Biochemist: The target is a PII-like signaling protein from Nitrosomonas: MKRIDIVVGADKIDELVDILLENKIRGYSIIRRISGLGARGHRTPEDVLNEEENVLVFLVCENDTAKALVESLQPKLKGFGGVCIVSDCLWVEGAAVSY

The starting binder is an antibody Fv, numbered sequentially along each chain: VH: EVQLQESGPSLVKPSQTLSLTCSVTGDPDVGLALSWIRKFPGNKLEYMGYISYLGNTKYHPSLKSRISITRDTSKNQHYLQLSSVTTEDTATYYCANRSLEYWGEGTLVTVSA VL: DIVLTQSPATLSVTPGDSVSLSCRASQSVLSLLHWYQQKSHESPRLLIKYANKLESGIPSRFSGSGSGTDFTLSINSVETEDFGMYFCQQDYKSPYTFGGGTKLEIK

Here is the predicted structure of the unmutated complex.
């Protein structure tokens, strides 16, 4: 199993979700309103809109699906200015968290 | 194996609203995010806009005051409306998925008095 | 808007010739440049994604190269089925735009 963590600007959520869907990803989580410093610079209080806030999207999938997703995602991240981290993980069955 | 098919009137009078439907089959979930593209006489292609999986729209700035892209997920249909048309809107209209890999057959719409 | 300028506008060749089609962007689009073929009375067909990635089912005689502002579609040994229009398209920055096209025709 792979865990995939993706950090992009909030204005890119729609395009990112479209990429996930076209790669057959049906389960993901979005954490909104995260802060940080990245290639697009520091977000400041003078920003009028939340368009420059970052979001974290994370998911777990099988290794072959993760490979296909990364191949589709990598070119877009160059344009987005986002980050994608792939980690090995074990799916531990417990409370029904994802499907 | 997404399949897309445009439908609607082939002739529209100036000042009227052009209305087209895109029907999606094969994999409706992949088709929830669609783009509309038109090809003018003379082979010029214009990306008109899209609706995302989450239902948000983004439109070409030159069309923003006249265009509406919507969908009905229960019918697996997407709709394009372009108001106040002129002869300059005569084109073949296509729907396509967001990555522009799957295209409909296209439908010619002529705007003529 | 990012303008994509394709050249030549028309390219007349004999089957078996090898050709290159140019697409130049008015500003960098990184590698977010895609190539389409459109034959008469058909919908556009995706050939190449991300400047150089050949789509499944597209003959290996097609290839793409370039990054930034200058891109090339190459066809090694043109076949009769290859005649038609070729368009480049960028999805780096909205509004997404297409080039004006190159017509590949029989000499």
């Amino acid at each position: 199993m792979k865990r995939i963590d993706i950090v992009v600007g909030a204005d890119k959520i729609d395009e990112l979700v479209d990429i996930l869907l076209e790669n057959k990803i049906r389960g993901y989580s979005i954490i909104r309103r995260i802060s940080g410093l990245g290639a697009r610079g520091h977000r400041t209080p003078e920003d009028v809109l939340n368009e420059e806030e970052n979001v974290l999207v994370f998911l777990v999938c099988e290794n072959d699906t993760a490979k296909a997703l990364v191949e589709s995602l990598q070119p877009k991240l160059k344009g987005f200015g986002g980050v994608c981290i792939v980690s090995d993980c074990l799916w531990v069955e417990g409370a029904a968290v994802s499907y | 194996e997404v399949q897309l098919q445009e439908s609607g009137p082939s002739l529209v009078k100036p000042s009227q609203t052009l209305s087209l439907t895109c029907s999606v089959t094969g994999d409706p979930d992949v088709g929830l995010a669609l783009s509309w593209i038109r090809k003018f006489p003379g082979n010029k292609l214009e990306y008109m806009g899209y609706i995302s999986y989450l239902g948000n729209t983004k439109y070409h700035p030159s069309l923003k005051s006249r265009i509406s892209i919507t969908r009905d997920t229960s019918k697996n249909q997407h709709y394009l409306q372009l108001s106040s048309v002129t002869t300059e809107d005569t084109a073949t209209y296509y729907c396509a998925n967001r990555s522009l890999e799957y295209w409909g057959e296209g439908t010619l719409v002529t705007v003529s008095a | 808007d990012i303008v994509l300028t394709q050249s030549p506008a028309t390219l007349s060749v004999t089957p078996g010739d090898s050709v290159s089609l140019s697409c130049r962007a008015s500003q960098s689009v990184l590698s977010l440049l895609h190539w389409y073929q459109q034959k008469s009375h058909e919908s556009p067909r995706l050939l190449i994604k991300y400047a150089n990635k050949l789509e499944s089912g597209i003959p290996s005689r097609f290839s793409g190269s370039g990054s930034g502002t200058d891109f090339t579609l190459s066809i090694n040994s043109v076949e009769t089925e290859d005649f038609g229009m070729y368009f480049c398209q960028q999805d780096y920055k909205s509004p997404y735009t297409f080039g004006g096209g190159t017509k590949l025709e029989i000499k």

What does the site look like?

Structural biologist: It is mostly helical. The heavy chain meets the target's acidic D14, D18 and E22, hydrophobic V17 and L21, and loop residue R26. The light chain covers target P75, K76 and K78. All structures and binding effects here are computed, not measured.

Biochemist: The first trial combines heavy N97→E and light Y50→D. Tighter, looser or the same?

Structural biologist: Much looser, by prediction. Heavy N97, in CDR-H3, grazes target E22, and light Y50, in CDR-L2, rests on target P75. The variant cannot be placed reliably, but a carboxylate beside E22 could be repelled.

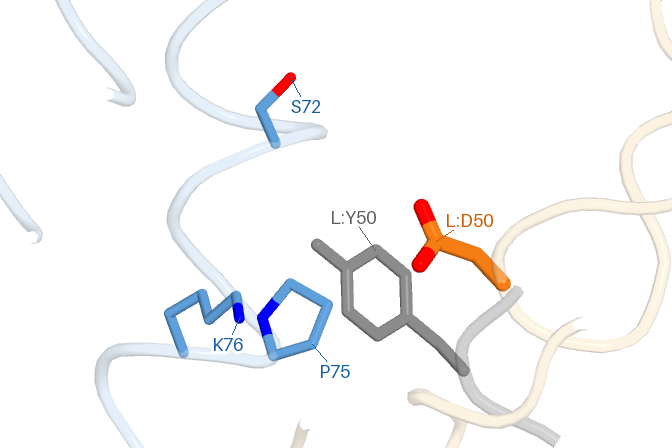
Light Y50→D near target S72, P75 and K76, with the old side chain gray, the new orange and target residues blue. Here and below, any dashes link polar atoms that lie close in one sampled model; the text counts only contacts that most of the models share.

Biochemist: Do heavy D29→N and N97→M make the binder stickier?

Structural biologist: No, it is predicted to be far less sticky. Heavy D29, in CDR-H1, forms a salt bridge with target R26, which neutral asparagine cannot do. The new geometry is uncertain, and either mutation could be responsible.

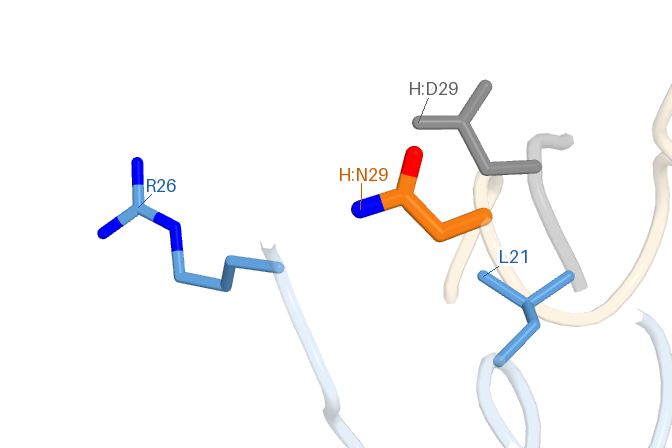
Heavy D29→N near target L21 and R26.

Biochemist: If heavy A33→H and light Y50→V are the only differences from the incumbent, does binding stay the same?

Structural biologist: No, computed binding decreases, with no dependable placement. Heavy A33, in CDR-H1, just reaches target D18, so histidine may crowd that spot. Valine gives up the ring lying against target P75.

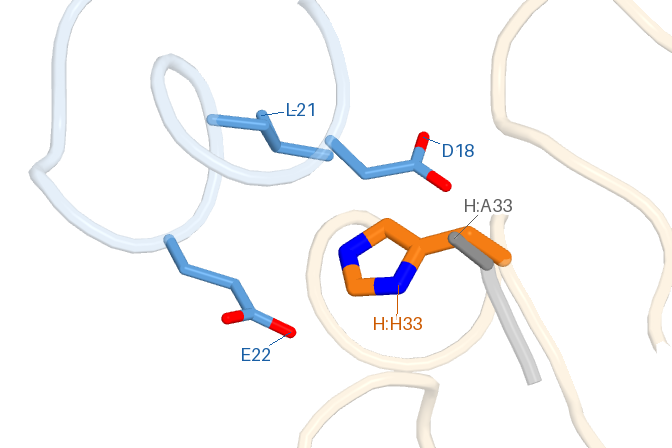
Heavy A33→H near target D18, L21 and E22.

Biochemist: What is the verdict on heavy Y53→T, L54→D and N56→W?

Structural biologist: Far looser in the model. In CDR-H2, heavy Y53 covers target V17 and L21, heavy L54 leans on V17, and heavy N56 hydrogen-bonds to target D14. The new contacts are unresolved, but charge beside a hydrophobic patch seems a poor match.

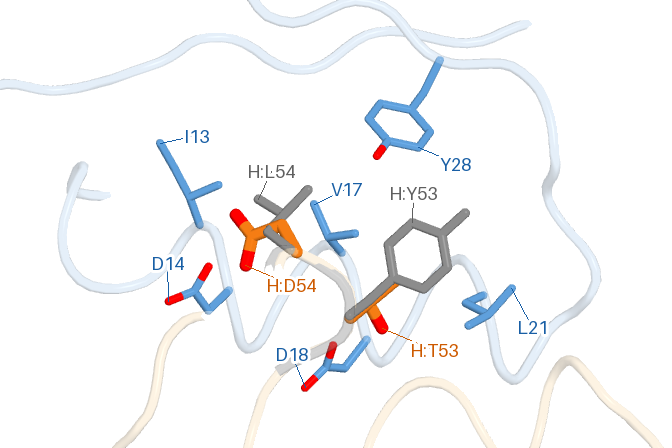
Heavy Y53→T and L54→D, overlaid on the earlier pose, near target D14, V17, D18 and L21.

Biochemist: Is it stickier with heavy L54→I and N56→S?

Structural biologist: No, predicted binding falls sharply, and the arrangement is unclear. Isoleucine may fit target V17 differently, and the shorter serine may not reach target D14.

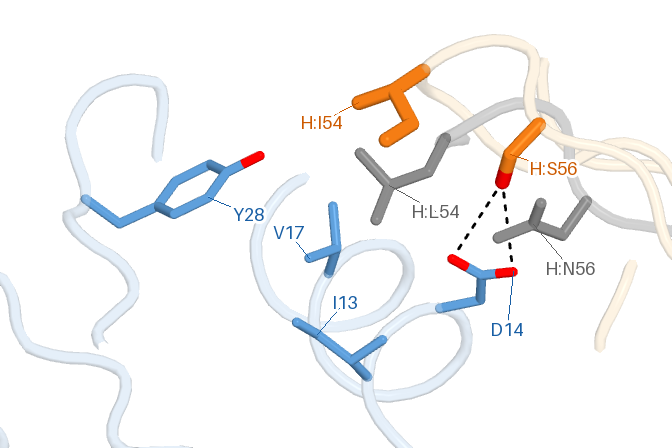
Heavy L54→I and N56→S near target I13, D14, V17 and Y28.

Biochemist: Does binding hold steady with heavy A33→G and light L30→D?

Structural biologist: No, predicted binding increases greatly, making this the incumbent. Glycine may let the helix settle closer: heavy L32 now meets target L21, and heavy N97 presses against target E22. Light residue 30, in CDR-L1, trades packing on target K78 for a glancing contact, though the charges are complementary. Light Y92 loses its packing on target G79, and light Y96 its bond to target E15. Neither mutation is isolated.

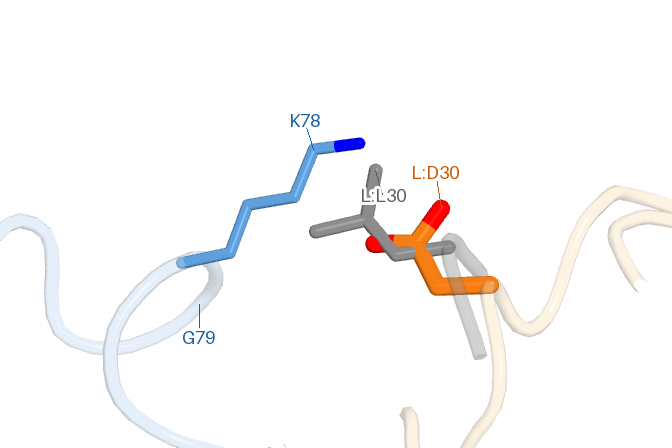
Light L30→D near target K78 and G79.

Biochemist: Tighter or looser with heavy N97→T and light D91→T?

Structural biologist: Looser, as modelled. Heavy N97 hydrogen-bonds to target E22, and light D91, in CDR-L3, pairs with target K76. Neither threonine holds a lasting contact, and the binder shifts, suggesting that these polar links help position it.

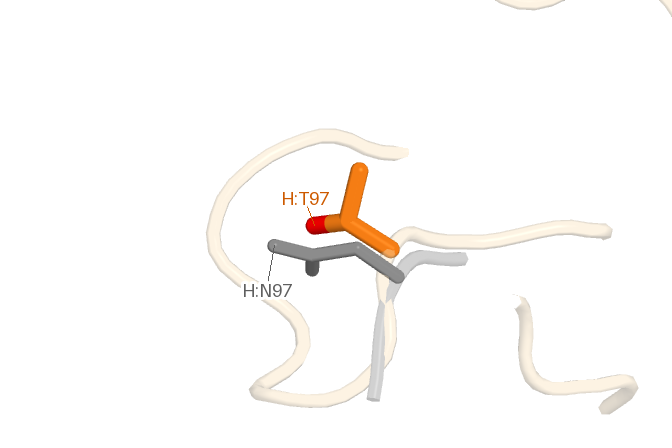
Heavy N97→T, with the old binder overlaid on the new pose and no target residue close enough to draw.

Biochemist: Do heavy D29→F and light P95→I add stickiness?

Structural biologist: Yes, the prediction is stickier, and both carry forward. Heavy D29 has no persistent partner in the incumbent, whereas phenylalanine lies against target L21 and R26, plausibly burying leucine and the arginine's aliphatic stem. Light D30 also gains a salt bridge to target K78. Light residue 95, in CDR-L3, makes no stable contact either way, so its share is unknown.

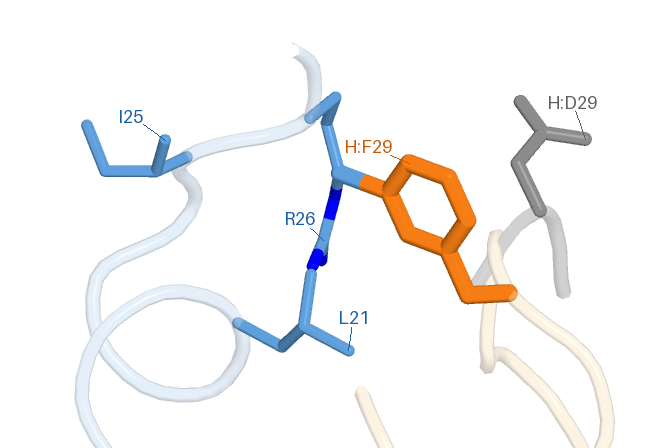
Heavy D29→F near target L21, I25 and R26.

Biochemist: With only heavy F29→W and light D91→W changed, is binding the same?

Structural biologist: No, it is expected to decrease. The bulkier heavy W29 loses phenylalanine's hold on target L21 and R26. Light W91 packs against target K76 and makes a backbone hydrogen bond, but forfeits the salt bridge.

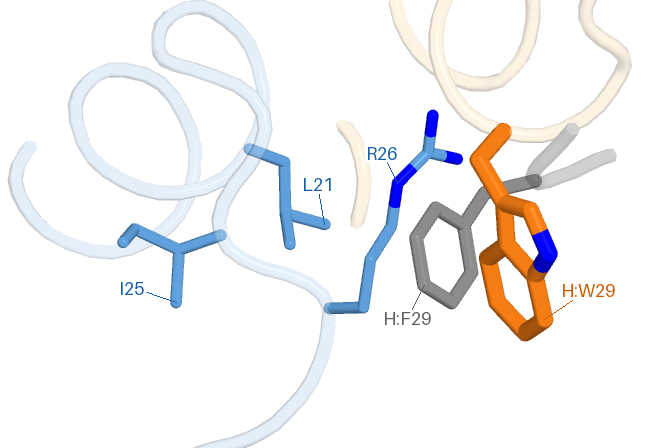
Heavy F29→W near target L21, I25 and R26.

Biochemist: Your verdict on heavy F29→D and G33→A with light D30→G?

Structural biologist: Much looser, computationally. Heavy D29 only skims target L21, and light G30 cannot pair with target K78. Heavy A33 stays near target D18, while heavy L32 and N97 lose their packing, consistent with a methyl group holding the helix away.

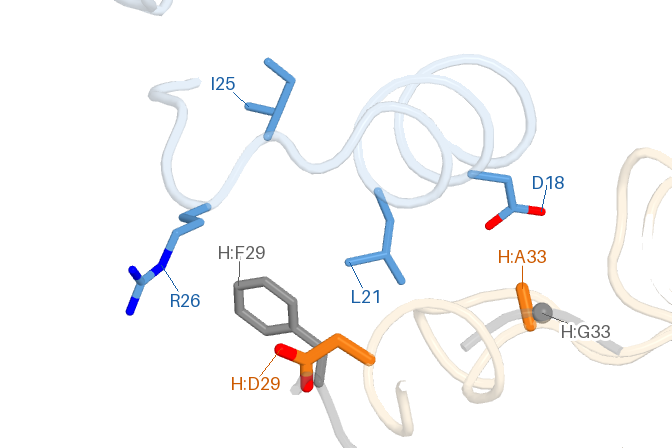
Heavy F29→D and G33→A near target D18, L21, I25 and R26.

Biochemist: Do heavy G33→S and L54→D with light Y50→W make it stickier?

Structural biologist: No, far less sticky in the prediction. Heavy S33 gains a hydrogen bond to target D18, and light W50 spreads across target E71, S72 and P75, though without tyrosine's bond to the S72 backbone. Heavy D54 leaves target V17, and heavy F29 and L32 leave target L21. The lost hydrophobic burial probably outweighs the gains.

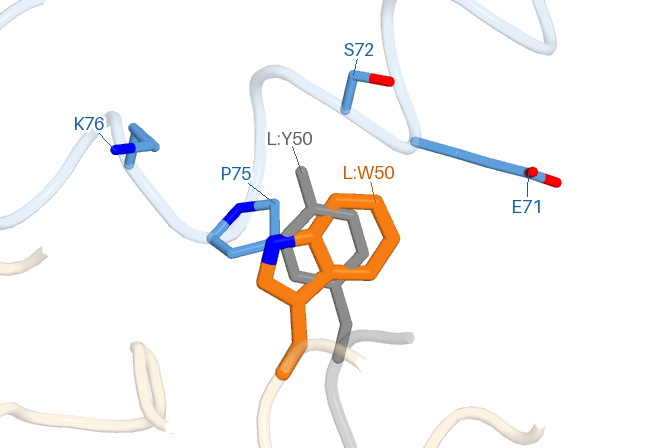
Light Y50→W near target E71, S72, P75 and K76.

Biochemist: Would heavy N97→G and light L32→F leave binding unchanged?

Structural biologist: No, modelled binding drops steeply, without a trustworthy structure. Glycine lacks the amide that bonds to target E22. Light L32, in CDR-L1, sits against target P75, where a ring may fit poorly.

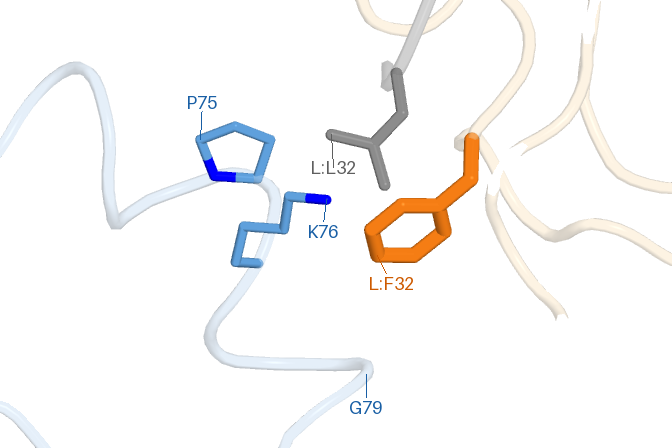
Light L32→F near target P75, K76 and G79.

Biochemist: Tighter, looser or the same for heavy G31→A and L32→A with light Y50→P?

Structural biologist: Predicted tighter, so this becomes the incumbent. The mutated residues' own contacts do not explain it. In CDR-H1, heavy residue 31 still has no steady partner, and heavy A32 only brushes target L21. Light P50 keeps target P75 but releases S72. Smaller side chains may allow better seating, since heavy R98 gains a salt bridge to target D14 and packing on E15, while heavy D27 pairs with target R26.

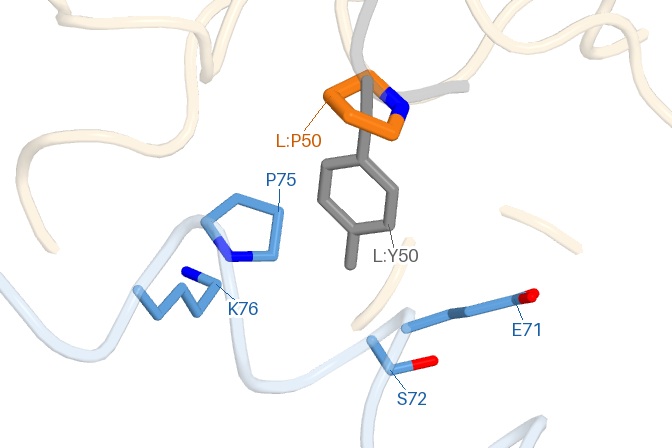
Light Y50→P near target E71, S72, P75 and K76.

Biochemist: Is it stickier with heavy Y50→L, Y53→H and N97→G?

Structural biologist: No, the computed result is far less sticky, with the binder's position in doubt. Heavy Y50, in CDR-H2, hardly reaches target D14. The likelier costs are a smaller ring over target V17 and L21 and removal of the amide facing target E22.

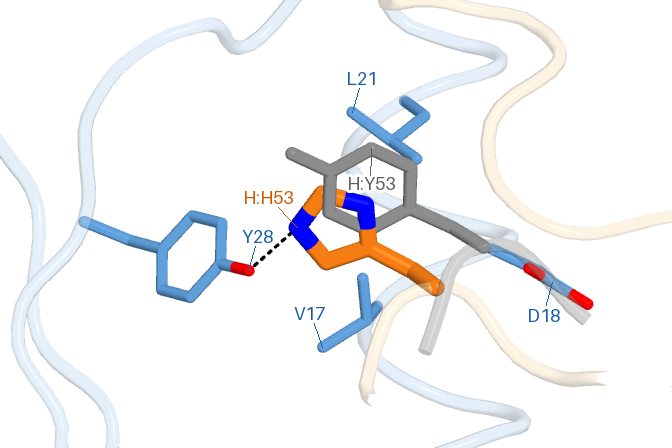
Heavy Y53→H near target V17, D18, L21 and Y28.

Biochemist: If heavy G33→L and Y53→T and light L32→Y are the only differences, does binding stay the same?

Structural biologist: No, predicted binding decreases greatly, although all three make contacts. Heavy L33 meets target D18, L21 and E22. Heavy T53 keeps tyrosine's partners and adds a bond to D18, and light Y32 adds one to the target P75 backbone. But the binder moves, perhaps pushed by the leucine, and the links from heavy D27, N97 and R98 to target R26, E22 and D14, respectively, break.

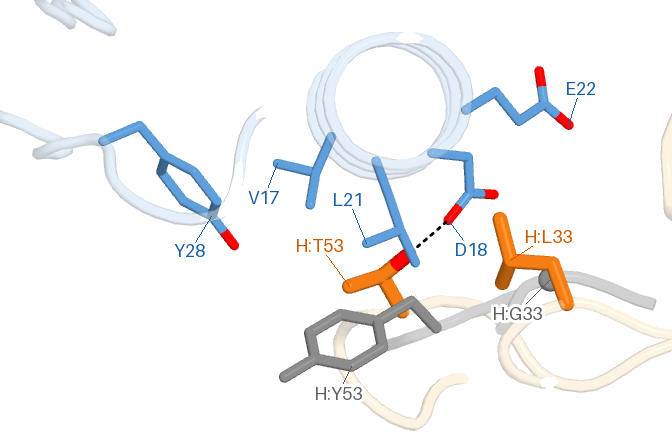
Heavy Y53→T and G33→L near target V17, D18, L21, E22 and Y28.

Biochemist: Which design is best overall?

Structural biologist: The one carrying heavy D29→F, G31→A, L32→A and A33→G with light L30→D, Y50→P and P95→I. It has a confidently modelled interface and is predicted to bind far better than the start.

Its sequence is: VH: EVQLQESGPSLVKPSQTLSLTCSVTGDPFVAAGLSWIRKFPGNKLEYMGYISYLGNTKYHPSLKSRISITRDTSKNQHYLQLSSVTTEDTATYYCANRSLEYWGEGTLVTVSA VL: DIVLTQSPATLSVTPGDSVSLSCRASQSVDSLLHWYQQKSHESPRLLIKPANKLESGIPSRFSGSGSGTDFTLSINSVETEDFGMYFCQQDYKSIYTFGGGTKLEIK

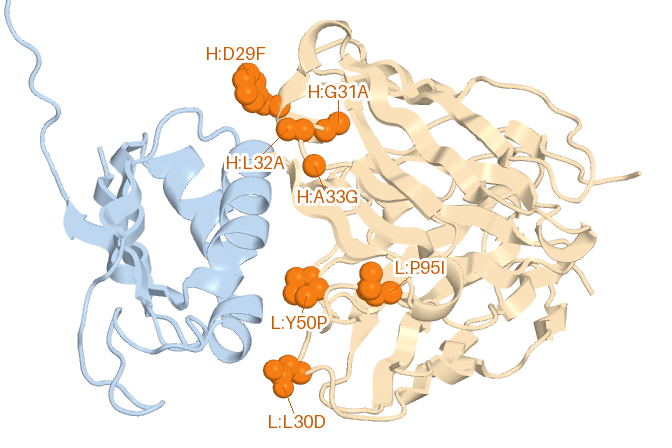
The final complex, with the target pale blue, the binder pale orange and side chains that differ from the start as orange spheres.

Biochemist: What does this target want from a binder?

Structural biologist: The predictions favor hydrophobic cover for target V17 and L21, supplied by heavy F29, Y53 and L54. Around that patch, the target's acids take hydrogen-bond donors and positive charge: heavy S52 and N56 for D14, heavy N97 and S99 for E22, and heavy R98 for D14 and D18. Target R26, K78 and K76 take aspartates at heavy 27, light 30 and light 91, respectively. Light K53 pairs with target E71, while light L32 and P50 cover target P75.

The predictions argue against anything larger than glycine at heavy 33, charge at heavy 54, aromatics at light 32, and replacing heavy Y53, heavy N97 or light D91. Because the mutations always come in groups, these preferences are inferences about individual positions.